The target is an ACT domain-containing protein from Chryseobacterium: MKKEHKEYTITAYTEDCLGLISRINAIFSRRRISMVNFNMGPVETENIRKFVITIRETEESVQKITRQMEKQVDILEVHYHRNPYFTAIEHAS

The starting antibody Fv, numbered sequentially along each chain: VH: QVQLVQSGAEVKKPGSSVKVSCKASGYGEYLFSINWVRQAPGQGLEWIGQIYLKDGKTNYNAKFQGRVTITVDKSTTTAYMELSSLRSEDTAVYFCAGGFPVPEFKGFTYWGQGTTVTVSS VL: DIQMTQSPSSLSASVGDRVTITCKASQDINKELAWYQQKPGKAPKFLIYYINWYKWGVPDRFSGSGSGTDFTLTISSLQPEDFATYFCQQAWSTPYTFGQGTKLEIK

Predicted structure:
């Protein structure tokens, strides 16, 4: 039985350091997950970066990804949001 | 990662004061605020006040105004809550709690283990 | 001050049941509401913020909804580990205030 894919927005707050983008990207690429959107930018707090990443996956997958991200040394906080207007069902078109 | 570790249990007499500490480890210096919340036996949760780590400003619940002082030592990332003129109804577990300064997520994601304060004659 | 009123104050339910806990604010709080779970002798554990923000470790059977003054926590199929006390909390203005709690017990 195929699990329903929904759109999730992952928000992560990190300490700014070299190699962080590569480490975050590796979490997704090792799971063969394409990012719908990836954005990184500053916040008010000096030396902190905000990552906003959109994926289309199962919630089980999002839970595993965000758990893995939160275990990274430089990541301070990770949470996710369900996109209520998106439900993906793979169809041959 | 942030861990909040509080000082040990206290037994106090009415009219005295108690000072509870809350040490934030790991990335604790990036917390937005440290909040103090208490829970009397068999009762709900009551917010006492907070201190902003950036500038040291405090907000107090008016119920405790005049009896509570919240401070922070930035060098150790340790917050303190002092409650004076203790009464028997101040008997409770006192928690510190906090989160990062993120506009879309203001919940208290980090909680200390709690400090039991017992006020009895 | 903004008062938060939870209902019910206690609830008996069986494993597998769908449970709904409601929380009413005395004024509009712009969806700035958090839900917490607390087990005896433990600190509260964060569940949901702003009705639809989640962290890992919170099972997908937990969901939030509501707007304005009326908010709901739903557990779609109760598990043994879900028997606890649940609190809502408004984060709109100080003093931050909690609902009185809802104790969820095994039937």
């Amino acid at each position: 039985m195929k699990k329903e894919h929904k759109e999730y927005t992952i928000t992560a707050y990190t300490e700014d350091c070299l190699g962080l983008i590569s480490r975050i990207n590796a979490i997704f690429s090792r799971r063969r997950i394409s990012m719908v959107n990836f954005n990184m930018g500053p916040v008010e707090t000096e030396n902190i970066r905000k990552f906003v990443i959109t994926i289309r996956e199962t919630e089980e997958s999002v839970q595993k990804i965000t758990r893995q991200m939160e275990k990274q040394v430089d990541i301070l906080e990770v949470h996710y949001h369900r996109n209520p207007y998106f439900t993906a069902i793979e169809h041959a078109s | 990662q942030v861990q909040l570790v509080q000082s040990g249990a206290e037994v106090k007499k009415p009219g005295s004061s108690v000072k509870v500490s809350c040490k934030a480890s790991g990335y604790g210096e990036y917390l937005f605020s440290i909040n103090w919340v208490r829970q009397a036996p068999g009762q709900g949760l009551e917010w006492i006040g907070q201190i902003y780590l950036k500038d040291g400003k405090t907000n107090y619940n008016a119920k405790f105004q005049g009896r509570v002082t919240i401070t922070v030592d930035k060098s150790t990332t340790t917050a303190y809550m002092e409650l004076s003129s203790l009464r028997s109804e101040d008997t409770a577990v006192y928690f510190c709690a906090g989160g990062f300064p993120v506009p879309e997520f203001k919940g208290f994601t980090y909680w200390g283990q709690g400090t039991t304060v017992t006020v009895s004659s | 001050d903004i008062q938060m009123t939870q209902s019910p104050s206690s609830l008996s339910a069986s494993v597998g049941d769908r449970v709904t806990i409601t929380c009413k604010a005395s004024q509009d709080i712009n969806k700035e509401l958090a839900w917490y779970q607390q087990k005896p002798g433990k600190a509260p554990k964060f569940l949901i913020y702003y009705i639809n923000w989640y962290k890992w470790g919170v099972p997908d059977r937990f969901s939030g909804s509501g707007s304005g003054t009326d908010f709901t926590l739903t557990i779609s199929s109760l598990q043994p580990e879900d028997f606890a006390t649940y609190f809502c909390q408004q984060a709109w203005s100080t003093p931050y205030t909690f609902g009185q709690g809802t104790k969820l017990e095994i039937k």

All structures and binding outcomes here are computed predictions, with nothing measured experimentally.

## Design 1

Bottom line on heavy V102I and T109K in CDR-H3, with light W56F in CDR-L2: poorer predicted binding. Neither this design nor the start settles into a reliable pose, so contacts cannot explain the loss. The start remains the current lead.

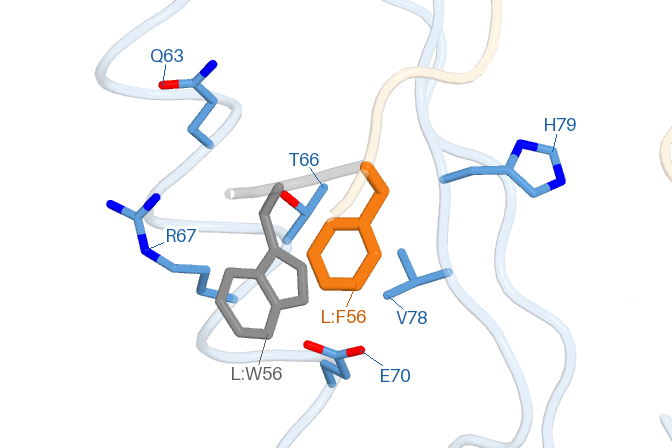
Light W56F with target Gln63, Arg67 and Glu70, showing the old side chain in gray, the new in orange and target residues in blue. The close-ups each come from a single predicted structure, whose polar contacts are dashed; the description keeps to bonds found in a majority of the models.

## Design 2

Heavy T109D alone is predicted to bind more weakly than the current lead. It adds a negative charge to CDR-H3, but the pose is too uncertain to say what that charge meets.

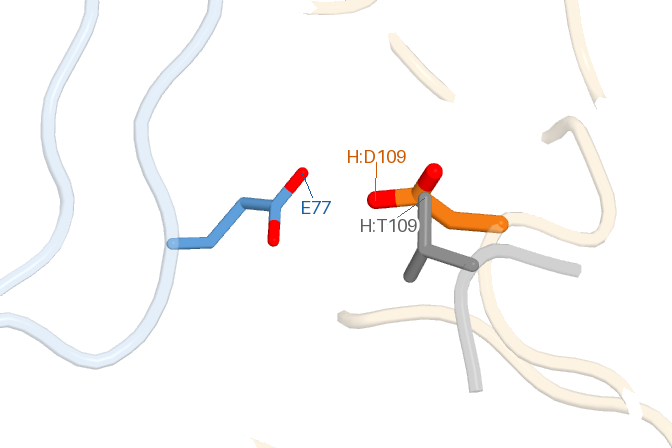
Heavy T109D with target Glu77.

## Design 3

With heavy Y27Q in CDR-H1 and F100D, P103A and F105L in CDR-H3, predicted association is disfavored. Aromatic rings and a rigid proline go together, and no dependable pose identifies which matters.

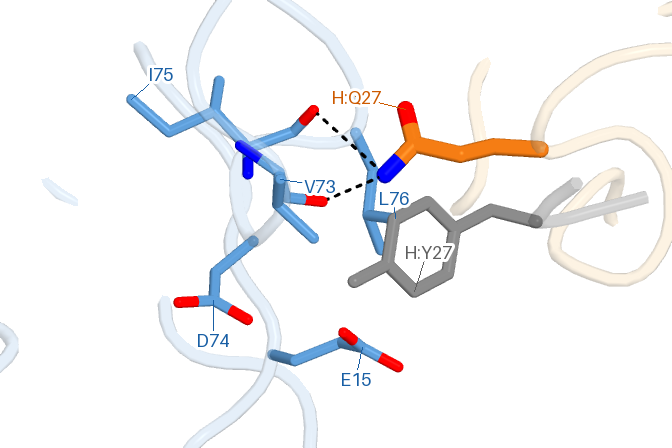
Heavy Y27Q with target Val73, Asp74 and Leu76.

## Design 4

The form with heavy Y27S, T109N and Y110V is expected to grip less tightly. CDR-H1 and CDR-H3 each give up a tyrosine for something smaller, and the placement stays unresolved.

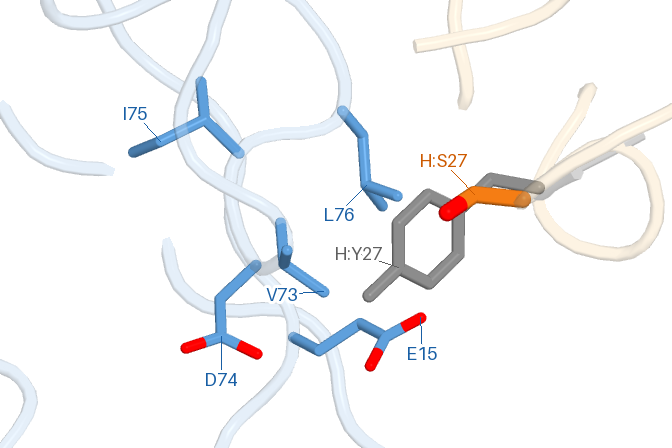
Heavy Y27S with target Val73, Asp74 and Leu76.

## Design 5

Light Y54D is modeled next, and it appears to impair binding. A short acid replaces an aromatic ring in CDR-L2, again without trustworthy contacts.

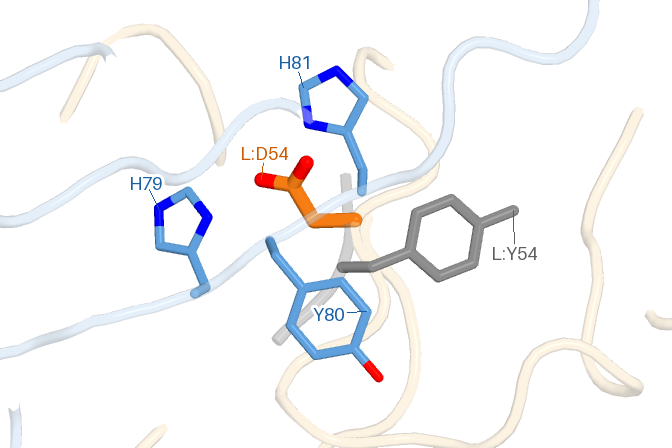
Light Y54D with target His79, Tyr80 and His81, the old binder laid onto the new pose.

## Design 6

Heavy Y30Q and F105Y with light Y54V: predicted binding is down against the current lead. Three loops change at once, and the model still cannot place the antibody.

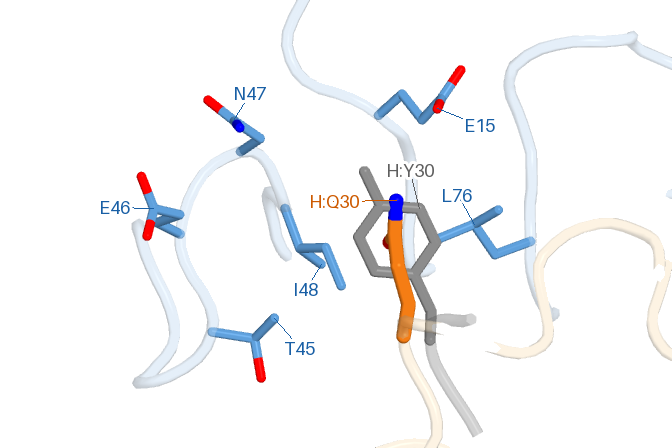
Heavy Y30Q with target Glu15, Ile48 and Leu76.

## Design 7

For heavy Y110F, the prediction is poorer binding. Only a hydroxyl leaves CDR-H3, but with the pose unsettled, I cannot name a partner for it.

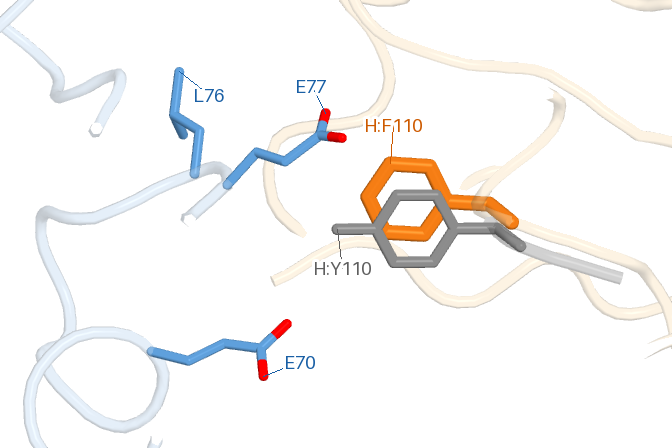
Heavy Y110F with target Glu70, Leu76 and Glu77.

## Design 8

Against the current lead, heavy F100L, V102A, T109D and Y110F give weaker predicted binding. This CDR-H3 is less bulky and more acidic, with no clear docking position to interpret.

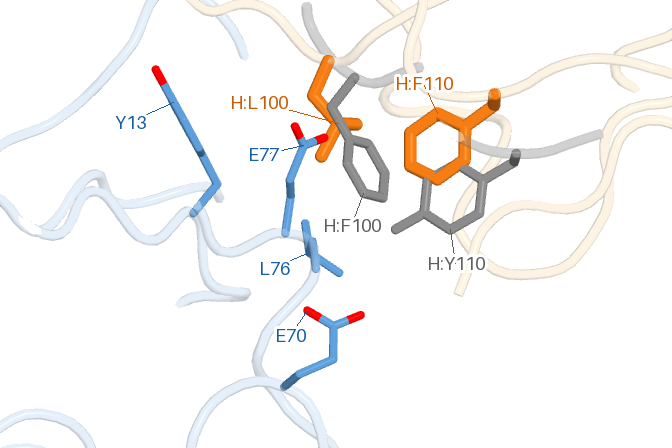
Heavy F100L and Y110F with target Tyr13, Glu70, Leu76 and Glu77.

## Design 9

For the binder carrying heavy Y27F, F100R, E104Q and Y110L, association is computed to be less favorable. Making CDR-H3 more positive in this combination leaves the pose undefined.

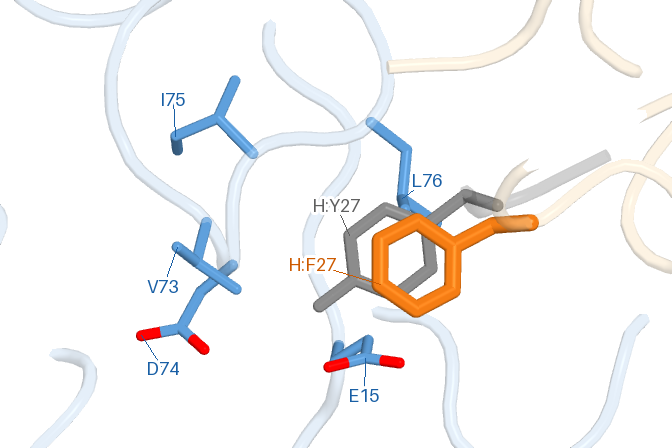
Heavy Y27F with target Val73, Asp74 and Leu76.

## Design 10

The light W56I form has a looser predicted grip. A branched aliphatic side chain replaces the broad indole in CDR-L2, though no reliable contacts explain the cost.

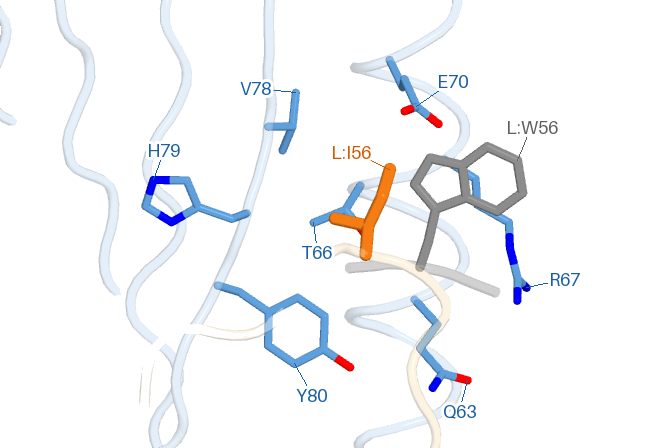
Light W56I with target Gln63, Arg67 and Glu70.

## Design 11

Modeling heavy P101L, V102I and Y110L with light Y54N suggests impaired binding. These CDR-H3 and CDR-L2 mutations also leave the placement uncertain, and the start is still the current lead.

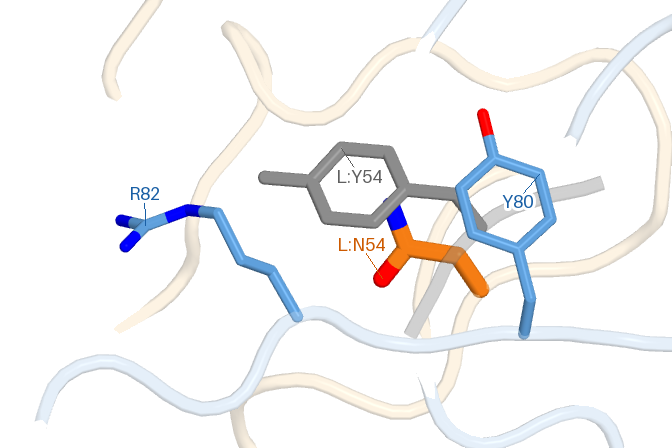
Light Y54N with target Tyr80 and Arg82.

## Design 12

Heavy L31Y: predicted binding is up sharply, and this becomes the current lead. With leucine at this CDR-H1 position there was no convincing pose. Now tyrosine packs against target Glu15, Thr45, Ile48 and Leu76. My inference is that a flat ring with a polar edge suits this mixed patch, covering the hydrophobic side chains while tolerating their polar neighbors.

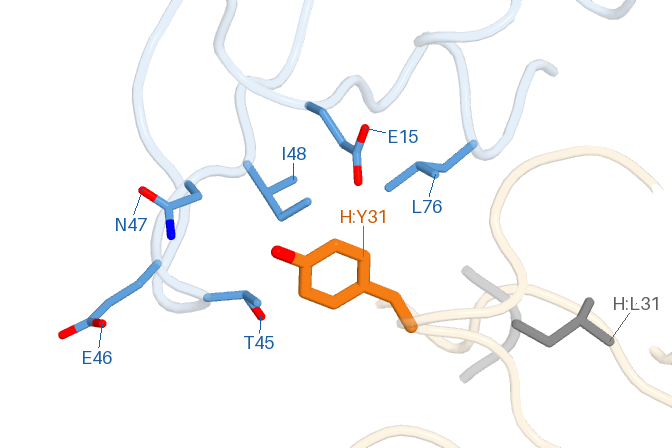
Heavy L31Y with target Glu15, Thr45, Ile48 and Leu76, the old binder laid onto the new pose.

## Design 13

Bottom line on heavy Y27K: predicted binding is about unchanged. The CDR-H1 tyrosine packed on target Val73, Asp74 and Leu76 and hydrogen-bonded to the Val73 backbone. Lysine keeps the Val73 packing and bonds to the backbone of target Glu70, Gln72 and Ile75, probably to carbonyls exposed where the helix ends.

Elsewhere, heavy Tyr110 loses its hydrogen bond to target Glu70, while an unfavorable approach of light Asp60 to target Glu59 disappears. Gains and losses seem to cancel, and the mutation is not kept.

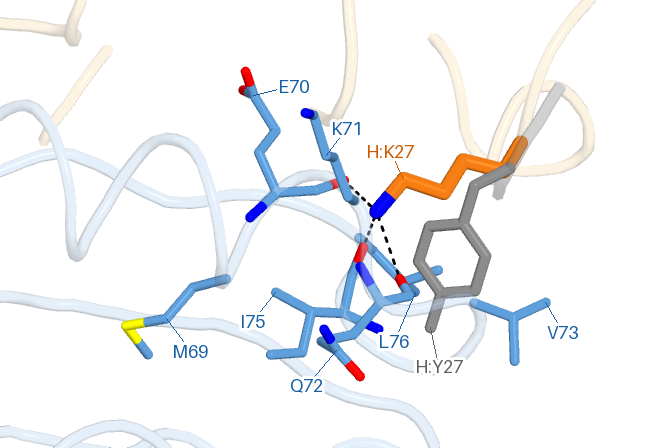
Heavy Y27K with target Glu70, Gln72, Val73 and Ile75.

## Design 14

The variant with heavy Y27K, V102F and E104D plus light Y54K is predicted to bind tighter, and all four carry forward into the current lead.

Heavy Lys27 again trades ring packing for backbone bonds at the helix end. In CDR-H3, heavy Val102 packed on target Tyr13, and the larger phenylalanine reaches Ile48 too. Heavy Asp104, though shorter than glutamate, keeps the hydrogen bond to target Tyr13 and the salt bridge to Lys50. Light Lys54 preserves the tyrosine's packing and backbone pairing with target Tyr80, but exchanges its contacts with Arg82 for a salt bridge to Glu59.

Light Trp53 gains a hydrogen bond to target His81, and light Trp56 packs on target Glu70. Lost are heavy Phe100's packing on target Tyr13 and the hydrogen bonds from heavy Tyr110 to target Glu70 and light Phe62 to target Arg82. Since Y27K alone was neutral, the added packing and salt bridge are plausible causes, but neither is isolated.

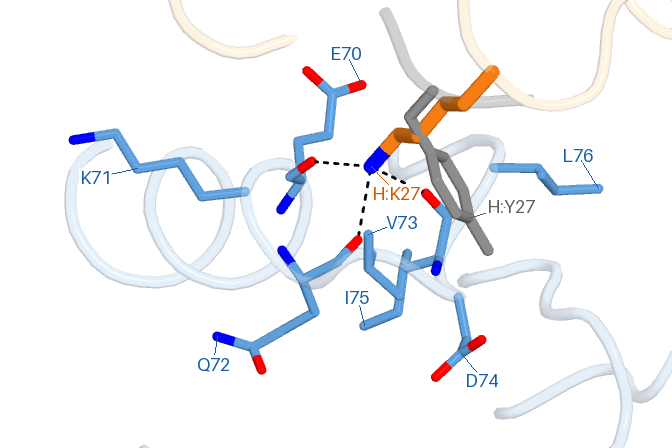
Heavy Y27K with target Glu70, Gln72 and Ile75.

## Design 15

With heavy Y31H, predicted association is on par with the current lead, which keeps its tyrosine. That tyrosine hydrogen-bonds to target Glu15 and packs on Glu15, Thr45, Ile48 and Leu76, whereas histidine retains only Ile48. The contacts do not explain why this costs so little. Perhaps a ring against Ile48 is enough once the rest of the interface is established.

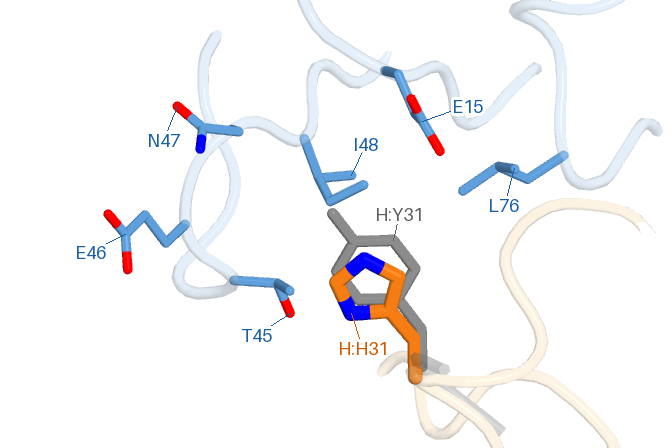
Heavy Y31H with target Glu15, Thr45, Ile48 and Leu76.

## Design 16

The form with heavy G28I, Y31A and K54R plus light N52L is predicted to grip far less tightly, and is dropped.

Heavy Ala31 holds none of the tyrosine's contacts. Heavy Gly28 and Lys54 (in CDR-H2) grazed target Leu76 and Thr45 respectively, and their replacements make no lasting contact. Light Leu52 packs on target His81, which asparagine only brushed, but light Trp53 loses its hydrogen bond there.

Heavy Tyr30 now packs on target Ile48 and Leu76, heavy Phe102 loses Ile48, and heavy Glu29 comes unfavorably close to target Glu15. I suspect that removing the ring at heavy 31 rearranges this patch, though losing the flexible glycine could also contribute.

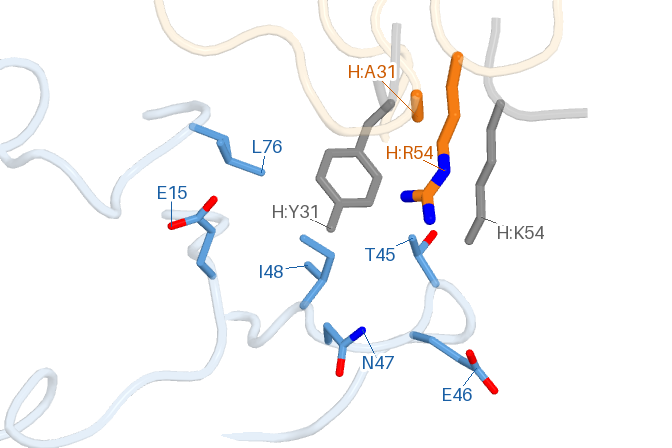
Heavy Y31A and K54R with target Glu15, Thr45, Ile48 and Leu76.

## Design 17

Here the model has heavy E29L and P101V with light N52T, and they appear to enhance binding, giving a new current lead.

Heavy 29 makes no steady contact as either residue. Heavy Val101 just reaches target Thr45, where proline had no persistent contact. Light Thr52 brushes target Tyr80 and His81 as asparagine did, but no longer Arg82. Heavy Tyr31 shifts its hydrogen bond from target Glu15 to the Glu46 backbone.

These small changes do not readily explain the gain. Removing an acid near an acidic patch may help, as may a subtly reshaped CDR-H3, but the effects cannot be separated.

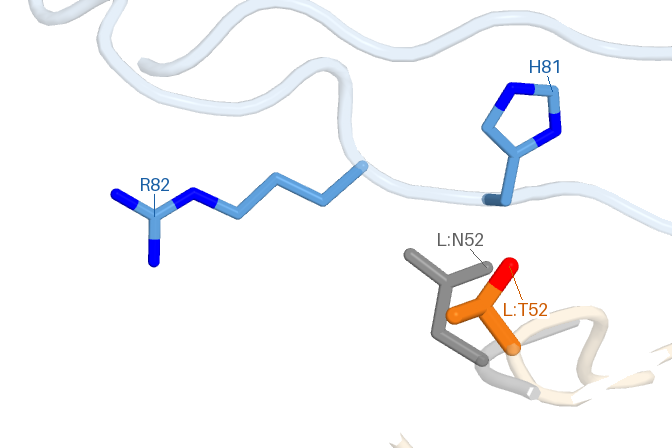
Light N52T with target His81 and Arg82.

## What the predictions favor

Design 17 is the best overall, with a confident pose and far better predicted binding than the start: VH: QVQLVQSGAEVKKPGSSVKVSCKASGKGLYYFSINWVRQAPGQGLEWIGQIYLKDGKTNYNAKFQGRVTITVDKSTTTAYMELSSLRSEDTAVYFCAGGFVFPDFKGFTYWGQGTTVTVSS VL: DIQMTQSPSSLSASVGDRVTITCKASQDINKELAWYQQKPGKAPKFLIYYITWKKWGVPDRFSGSGSGTDFTLTISSLQPEDFATYFCQQAWSTPYTFGQGTKLEIK

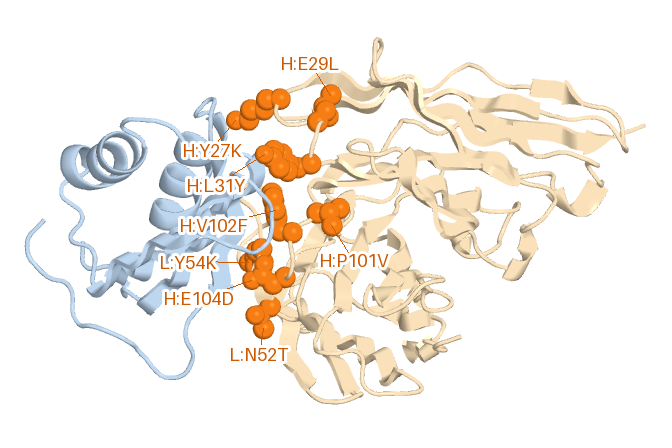
The final complex, with the target pale blue, the binder pale orange and side chains that differ from the start as orange spheres.

The predictions favor aromatic cover for target Tyr13, Thr45, Ile48 and Leu76, supplied by heavy Tyr31, Phe100 and Phe102. The clearest evidence is for a ring at heavy 31, where histidine also serves. Nearby, an acid at heavy 104 pairs with target Lys50, heavy Phe105 packs on target Glu77 and His79, and heavy 27 takes either lysine or tyrosine to bond with the target backbone.

On the light chain, the favored arrangement is lysines facing acids: Lys54 with target Glu59, and Lys55 with target Glu70 and Glu77. Both also bond to the target strand's backbone. Light Trp53 packs on target His79 and His81, and light Trp56 on target Gln63 and Arg67, while the backbone of light Gly57 and Val58 bonds to target Gln63.

The predictions argue against aliphatic residues at heavy 31 and against replacing light Trp56, although the latter was tried only before a pose emerged. Acids facing target Glu15 or Glu59 also look best avoided. Light Asp60 still sits beside target Glu59, a likely repulsion that no mutation here tests.